# Side-chain swaps in a minibinder against a bacterial DUF1330 protein

The target was a bacterial DUF1330 domain-containing protein.

Target sequence: MAAYVIADVEVTDEALFDEYRKLVPATVESFGGRYIVRGGASEVVEGNQTPHRTVIIEFPSFEQARAWHASDEYANPKQMRIDSTNSNVMIVDGV

Starting binder sequence: SEAERIKAQISAVKIAAHRVRNPLNNRRIAIKRRLEREGPSEADERELARVERAIARLDRRTARVLRPLKAAHRREVRKLERALGIHQ

This is the structural model for those sequences.
Amino acid sequence: MAAYVIADVEVTDEALFDEYRKLVPATVESFGGRYIVRGGASEVVEGNQTPHRTVIIEFPSFEQARAWHASDEYANPKQMRIDSTNSNVMIVDGV
Amino acid sequence: SEAERIKAQISAVKIAAHRVRNPLNNRRIAIKRRLEREGPSEADERELARVERAIARLDRRTARVLRPLKAAHRREVRKLERALGIHQ
């Protein structure tokens, strides 16, 4: 079953985040993932949350998503994201 | 403001550091994969150690540059907070 990495990203350093964004797609692809949502326009239709950048990446499995997140390939870009954002990242099984 | 200027300096240092770090890390990964595929190699182990030492030196140098900038930024933010509290 496919799994999804879902991130809520508040960008705190636009320049560093832009550098991060250039590197990440190759790491995602090497683990069989693909972007479903990458910062598309969003609207809060119910609730009181502050809108942030949303990212959703589809992987072939929960294990592949977890492997990508923990990988040597993602480690440097991961630190760039941590340095340039306040973000929450989770992995969710699909149907 | 002075806080904004220092924050921009911090960002520039981080970006410059990552531009050097990324190719070193790619080299590290390539060597690790070769060792996994082809088994132990003394030449590969020596090169891996050399690359890891280069990354460690870069990380220490980056931290040394960032530490005073981060301290200066905190001081300027505190000045602004005090000034805003005074003007209430």

All structures and binding effects described here were computed, and only experiments could confirm them.

## Trial 1: N22G

The swap N22G, in the binder's first helix, gave a poorer predicted binder than the starting design, which remained the incumbent (the best design so far). N22 had hydrogen-bonded to target N76, whereas glycine, with no side chain, only grazed it. Binder H18 gained contact with target Q79 and binder N25 bonded to the backbone of target D72, but binder I15 lost its packing against target E19. The missing amide probably mattered, and glycine also tends to destabilize helices.

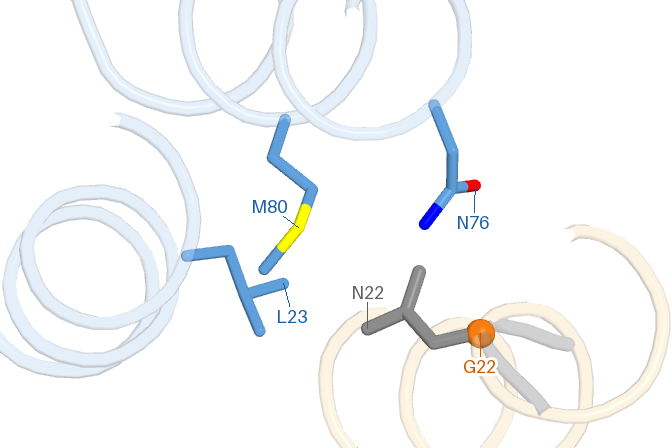
N22G near target L23, N76 and M80, with the old side chain in gray, the new residue in orange and target residues in blue. The close-ups each come from a single predicted structure, whose polar contacts are dashed; only those that persist from model to model count as bonds in the text.

## Trial 2: S11R, R21H, N22L

Together, S11R, R21H and N22L were predicted to be severely damaging. In the incumbent, S11 had hydrogen-bonded to D13 in a target loop, and both R21 and N22 to N76 in a target helix. The variant could not be placed reliably on the target, so its contacts were unknown and no single swap could be blamed.

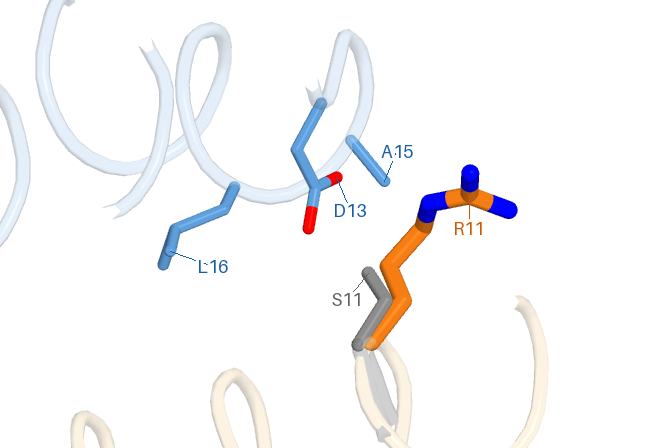
S11R near target D13, A15 and L16, with the variant superimposed on the incumbent's pose.

## Trial 3: S11Y, R28V, I29F

The calculation strongly disfavored S11Y with R28V and I29F, and found no convincing binding mode. Besides replacing the serine that bonded to target D13, the swaps removed R28's salt bridge with target D72 and enlarged I29, which had rested against target D72 and E73. Lost charge pairing or added bulk could each have contributed.

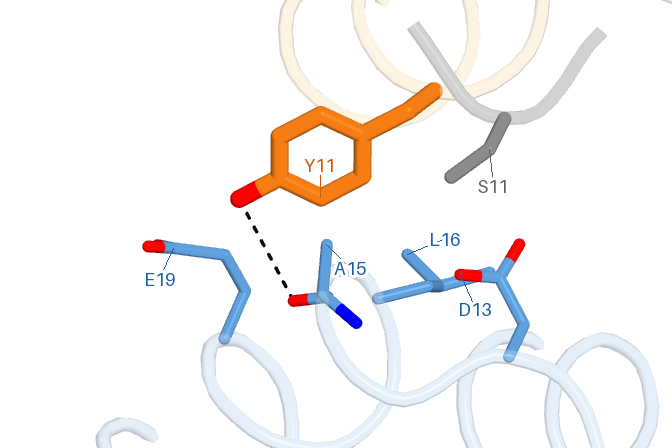
S11Y beside target D13, A15, L16 and E19.

## Trial 4: S11A, H18Q, R21K

The predicted effect of S11A, H18Q and R21K was negative. Alanine lacked the hydroxyl that had reached target D13, glutamine replaced a ring that had lain against target M80, and lysine offered fewer hydrogen-bonding options than the arginine at target N76. With the binder's placement uncertain, these possible costs could not be separated.

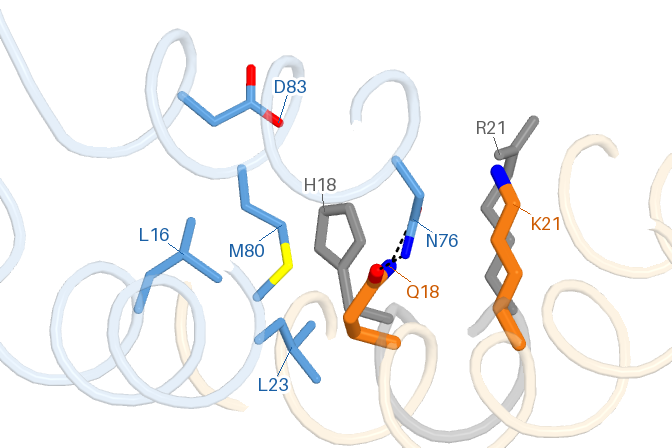
H18Q and R21K with target L16, L23, N76, M80 and D83.

## Trial 5: N22Y

With N22Y, the design was predicted to bind more weakly. Tyrosine leaned against target L23 but gave up the hydrogen bond to target N76, and the salt bridge between binder R28 and target D72 also disappeared. The new hydrophobic contact apparently did not repay the polar losses.

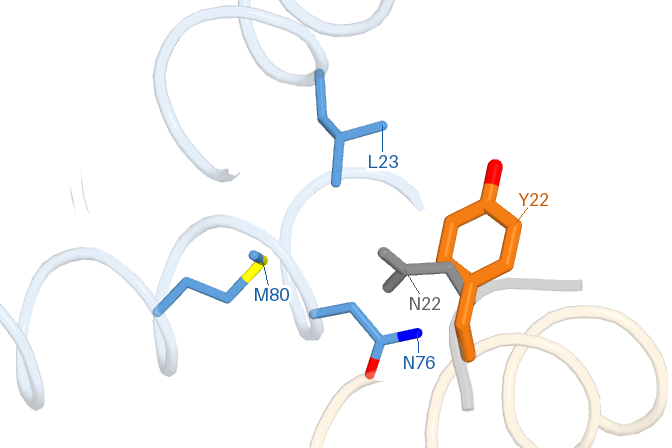
N22Y near target L23, N76 and M80.

## Trial 6: H18Y

H18Y produced a better predicted binder and became the incumbent. Histidine had packed only against target M80. Tyrosine kept that contact, added target L16 and Q79, and hydrogen-bonded to target D83. It probably suited the site because its larger ring could cover a mostly nonpolar patch while its hydroxyl reached a neighboring carboxylate.

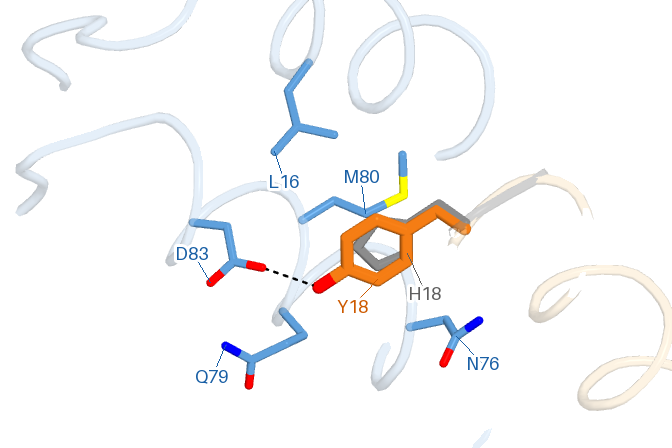
H18Y among target L16, N76, Q79, M80 and D83.

## Trial 7: N22Q

N22Q was predicted to be tolerated, with no clear gain, and was not retained. Glutamine, one methylene longer than asparagine, preserved the hydrogen bond to target N76. Alongside the glycine and tyrosine results, this suggested that the amide mattered more than its exact reach.

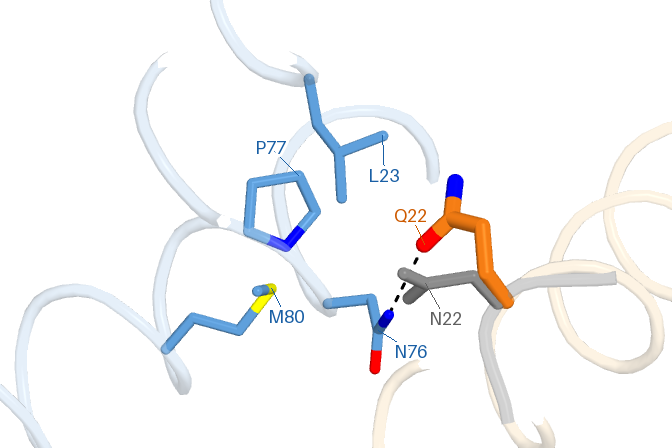
N22Q near target L23, N76, P77 and M80.

## Trial 8: S11V

On its own, S11V made a much poorer predicted binder. No dependable pose emerged once valine replaced the serine that had bonded to target D13. Valine cannot make that side-chain hydrogen bond, and its branched shape may also have crowded the loop. This swap isolated position 11 as sensitive, suggesting that it had contributed to the losses in trials 2 to 4.

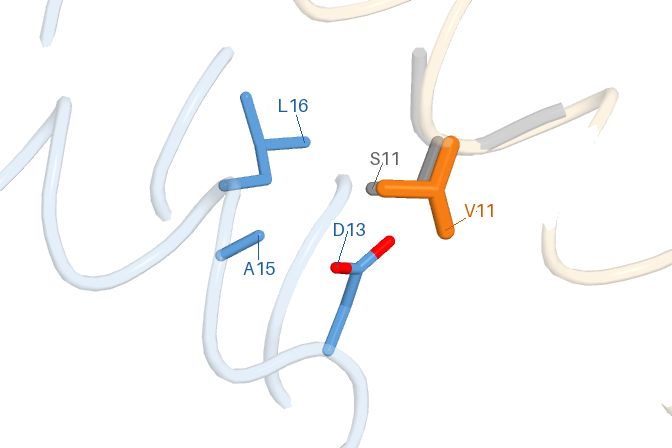
S11V beside target D13, A15 and L16.

## Trial 9: A30R

The predicted effect of A30R was neutral, so the incumbent stood. Neither alanine nor arginine touched the target consistently from this position. Binder Y18 picked up a hydrogen bond to the backbone of target Q79, without evident benefit.

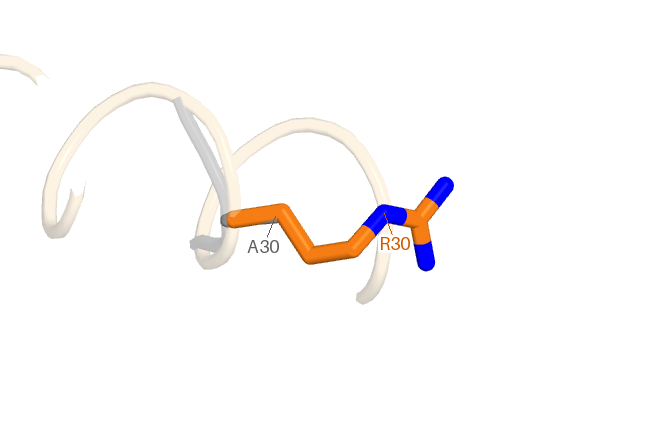
A30R, with no target residue near enough to be drawn.

## Trial 10: S11G, R21K, R33F

Combining S11G, R21K and R33F was predicted to be highly damaging. The model could not settle on a docked arrangement. Glycine removed the hydroxyl facing target D13, lysine altered a partner of target N76, and phenylalanine could not reproduce R33's salt bridge with target E73. The serine swap was a plausible culprit, though the other two could have shared responsibility.

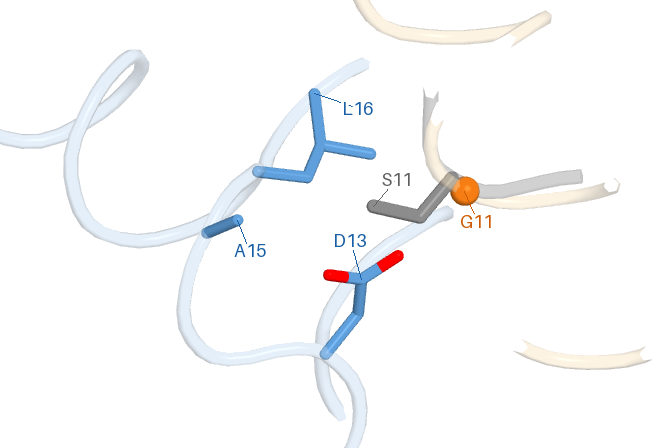
S11G near target D13, A15 and L16.

## Trial 11: N22Y

N22Y, now in the design carrying Y18, was again disfavored by the calculation. Tyrosine once more exchanged the hydrogen bond to target N76 for packing against target L23. This time no other contact was lost, which pointed more directly to the value of that bond.

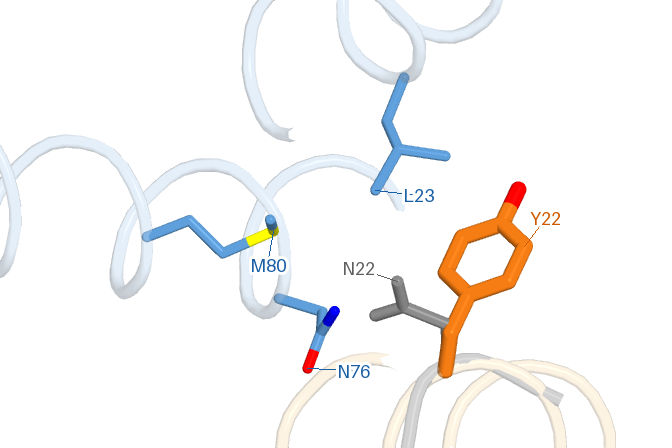
N22Y in the Y18 design, near target L23, N76 and M80.

## Trial 12: Y18L

The Y18L variant was predicted to bind more weakly than the incumbent. Leucine retained contact with target M80 and touched target E19, but lost L16, Q79 and the hydrogen bond to D83. Elsewhere, binder K14 formed a salt bridge with target D83 and binder N22 met target L23. Hydrophobicity alone seemed unable to replace tyrosine's reach and polar tip.

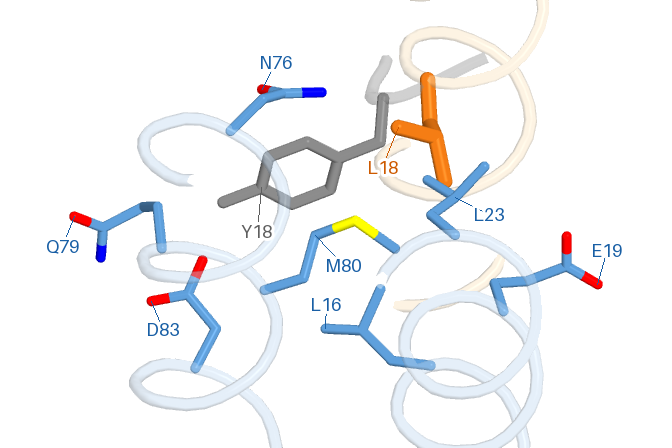
Y18L among target L16, E19, L23, N76, Q79, M80 and D83.

## Trial 13: K14R

K14R was predicted to be advantageous and joined H18Y in the incumbent. Lysine had packed against target L16. Arginine did so too, while also lying against target D83 and forming a salt bridge with it. Its longer side chain and broad guanidinium group probably let it serve both partners. Target D83 was now engaged by binder R14 and Y18, one helical turn apart.

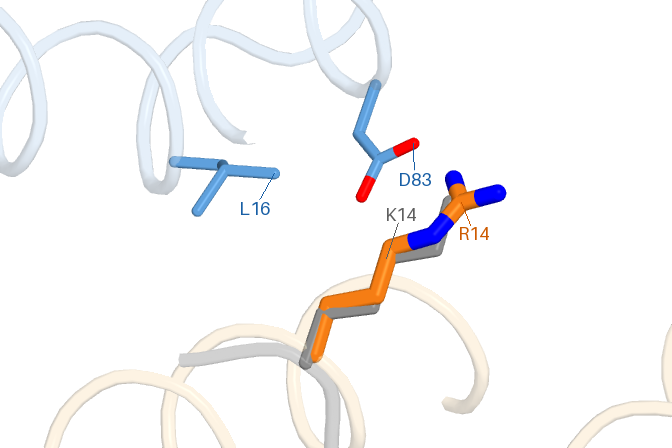
K14R beside target L16 and D83.

## Trial 14: N25S, R28K, A30R

A variant carrying N25S, R28K and A30R was predicted to bind more tightly, and all three swaps passed into the incumbent. S25 packed against target N76, as asparagine had. R28 had by then only brushed target D72, and K28 made no persistent contact. Position 30 remained clear of the target. These contacts did not explain the gain, and although A30R had earlier been neutral alone, no individual swap could be credited.

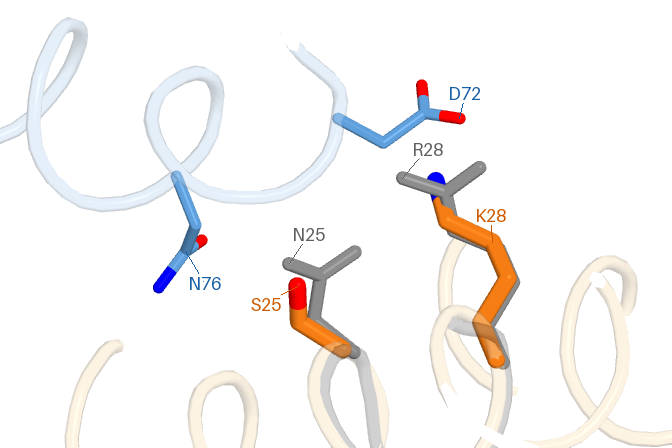
N25S and R28K near target D72 and N76.

## Trial 15: R14A, Y18W, R21D

R14A, Y18W and R21D together had a strongly negative predicted effect, and the incumbent was kept. The variant lacked a trustworthy pose. Alanine could not maintain R14's salt bridge and backbone hydrogen bond to target D83, and tryptophan lacked the hydroxyl that Y18 had offered the same residue. Aspartate reversed the charge of a partner of target N76, near an already acidic surface. Any of these could have contributed.

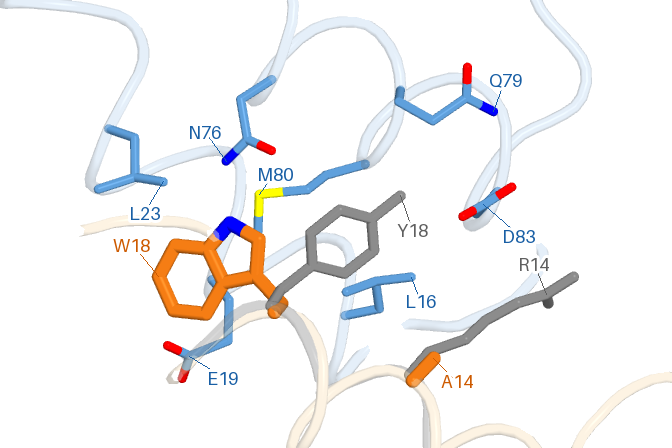
Y18W and R14A near target L16, Q79, M80 and D83, with the variant superimposed on the incumbent's pose.

## Trial 16: K7E, I15V, Y18L

The set K7E, I15V and Y18L was heavily disfavored by the calculation and was discarded. K7 had hydrogen-bonded to the backbone of target T12, and I15 had packed against target A15 and L16. Glutamate may have been repelled by nearby target D13, valine offered less packing surface, and Y18L had already been unfavorable alone. The complex was too uncertain to show which mattered most.

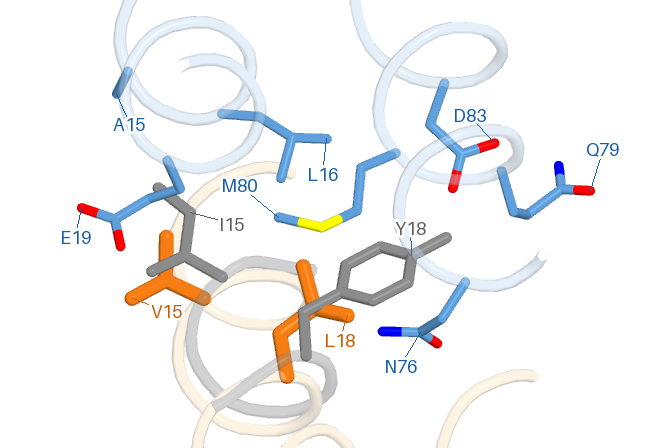
Y18L and I15V near target A15, L16, M80 and D83, with the variant superimposed on the incumbent's pose.

## The final design and the target's preferences

The best design came from trial 14 and carried K14R, H18Y, N25S, R28K and A30R. It was a far better predicted binder than the starting design, with a confidently modelled interface formed by its first helix.

Final binder sequence: SEAERIKAQISAVRIAAYRVRNPLSNRKIRIKRRLEREGPSEADERELARVERAIARLDRRTARVLRPLKAAHRREVRKLERALGIHQ

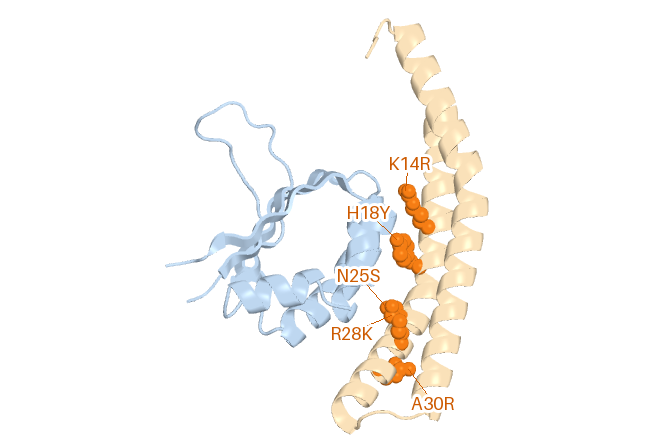
The final complex, with the target in pale blue, the binder in pale orange and side chains that differ from the start as orange spheres.

The predictions favored side chains that combined packing with a polar bond around target L16, M80 and D83: arginine at binder position 14 and tyrosine at 18. They also favored keeping serine at 11, facing target D13, and an amide, either asparagine or glutamine, at 22, facing target N76.

Other modelled contacts had less direct support, because their binder residues were changed only in groups or not at all. Binder I15 and I29 supplied packing, S25 lay against target N76, and K7 and R21 hydrogen-bonded to the target T12 backbone and N76, respectively. Binder R19, K32 and R33 paired with target E19, D72 and E73, suggesting a preference for positive charge opposite these acids.

The calculations argued against valine at binder position 11, leucine at 18, and glycine or tyrosine at 22. Each of these swaps removed a hydrogen-bonding group or left it without its partner, and where new packing appeared, it did not make up the predicted loss.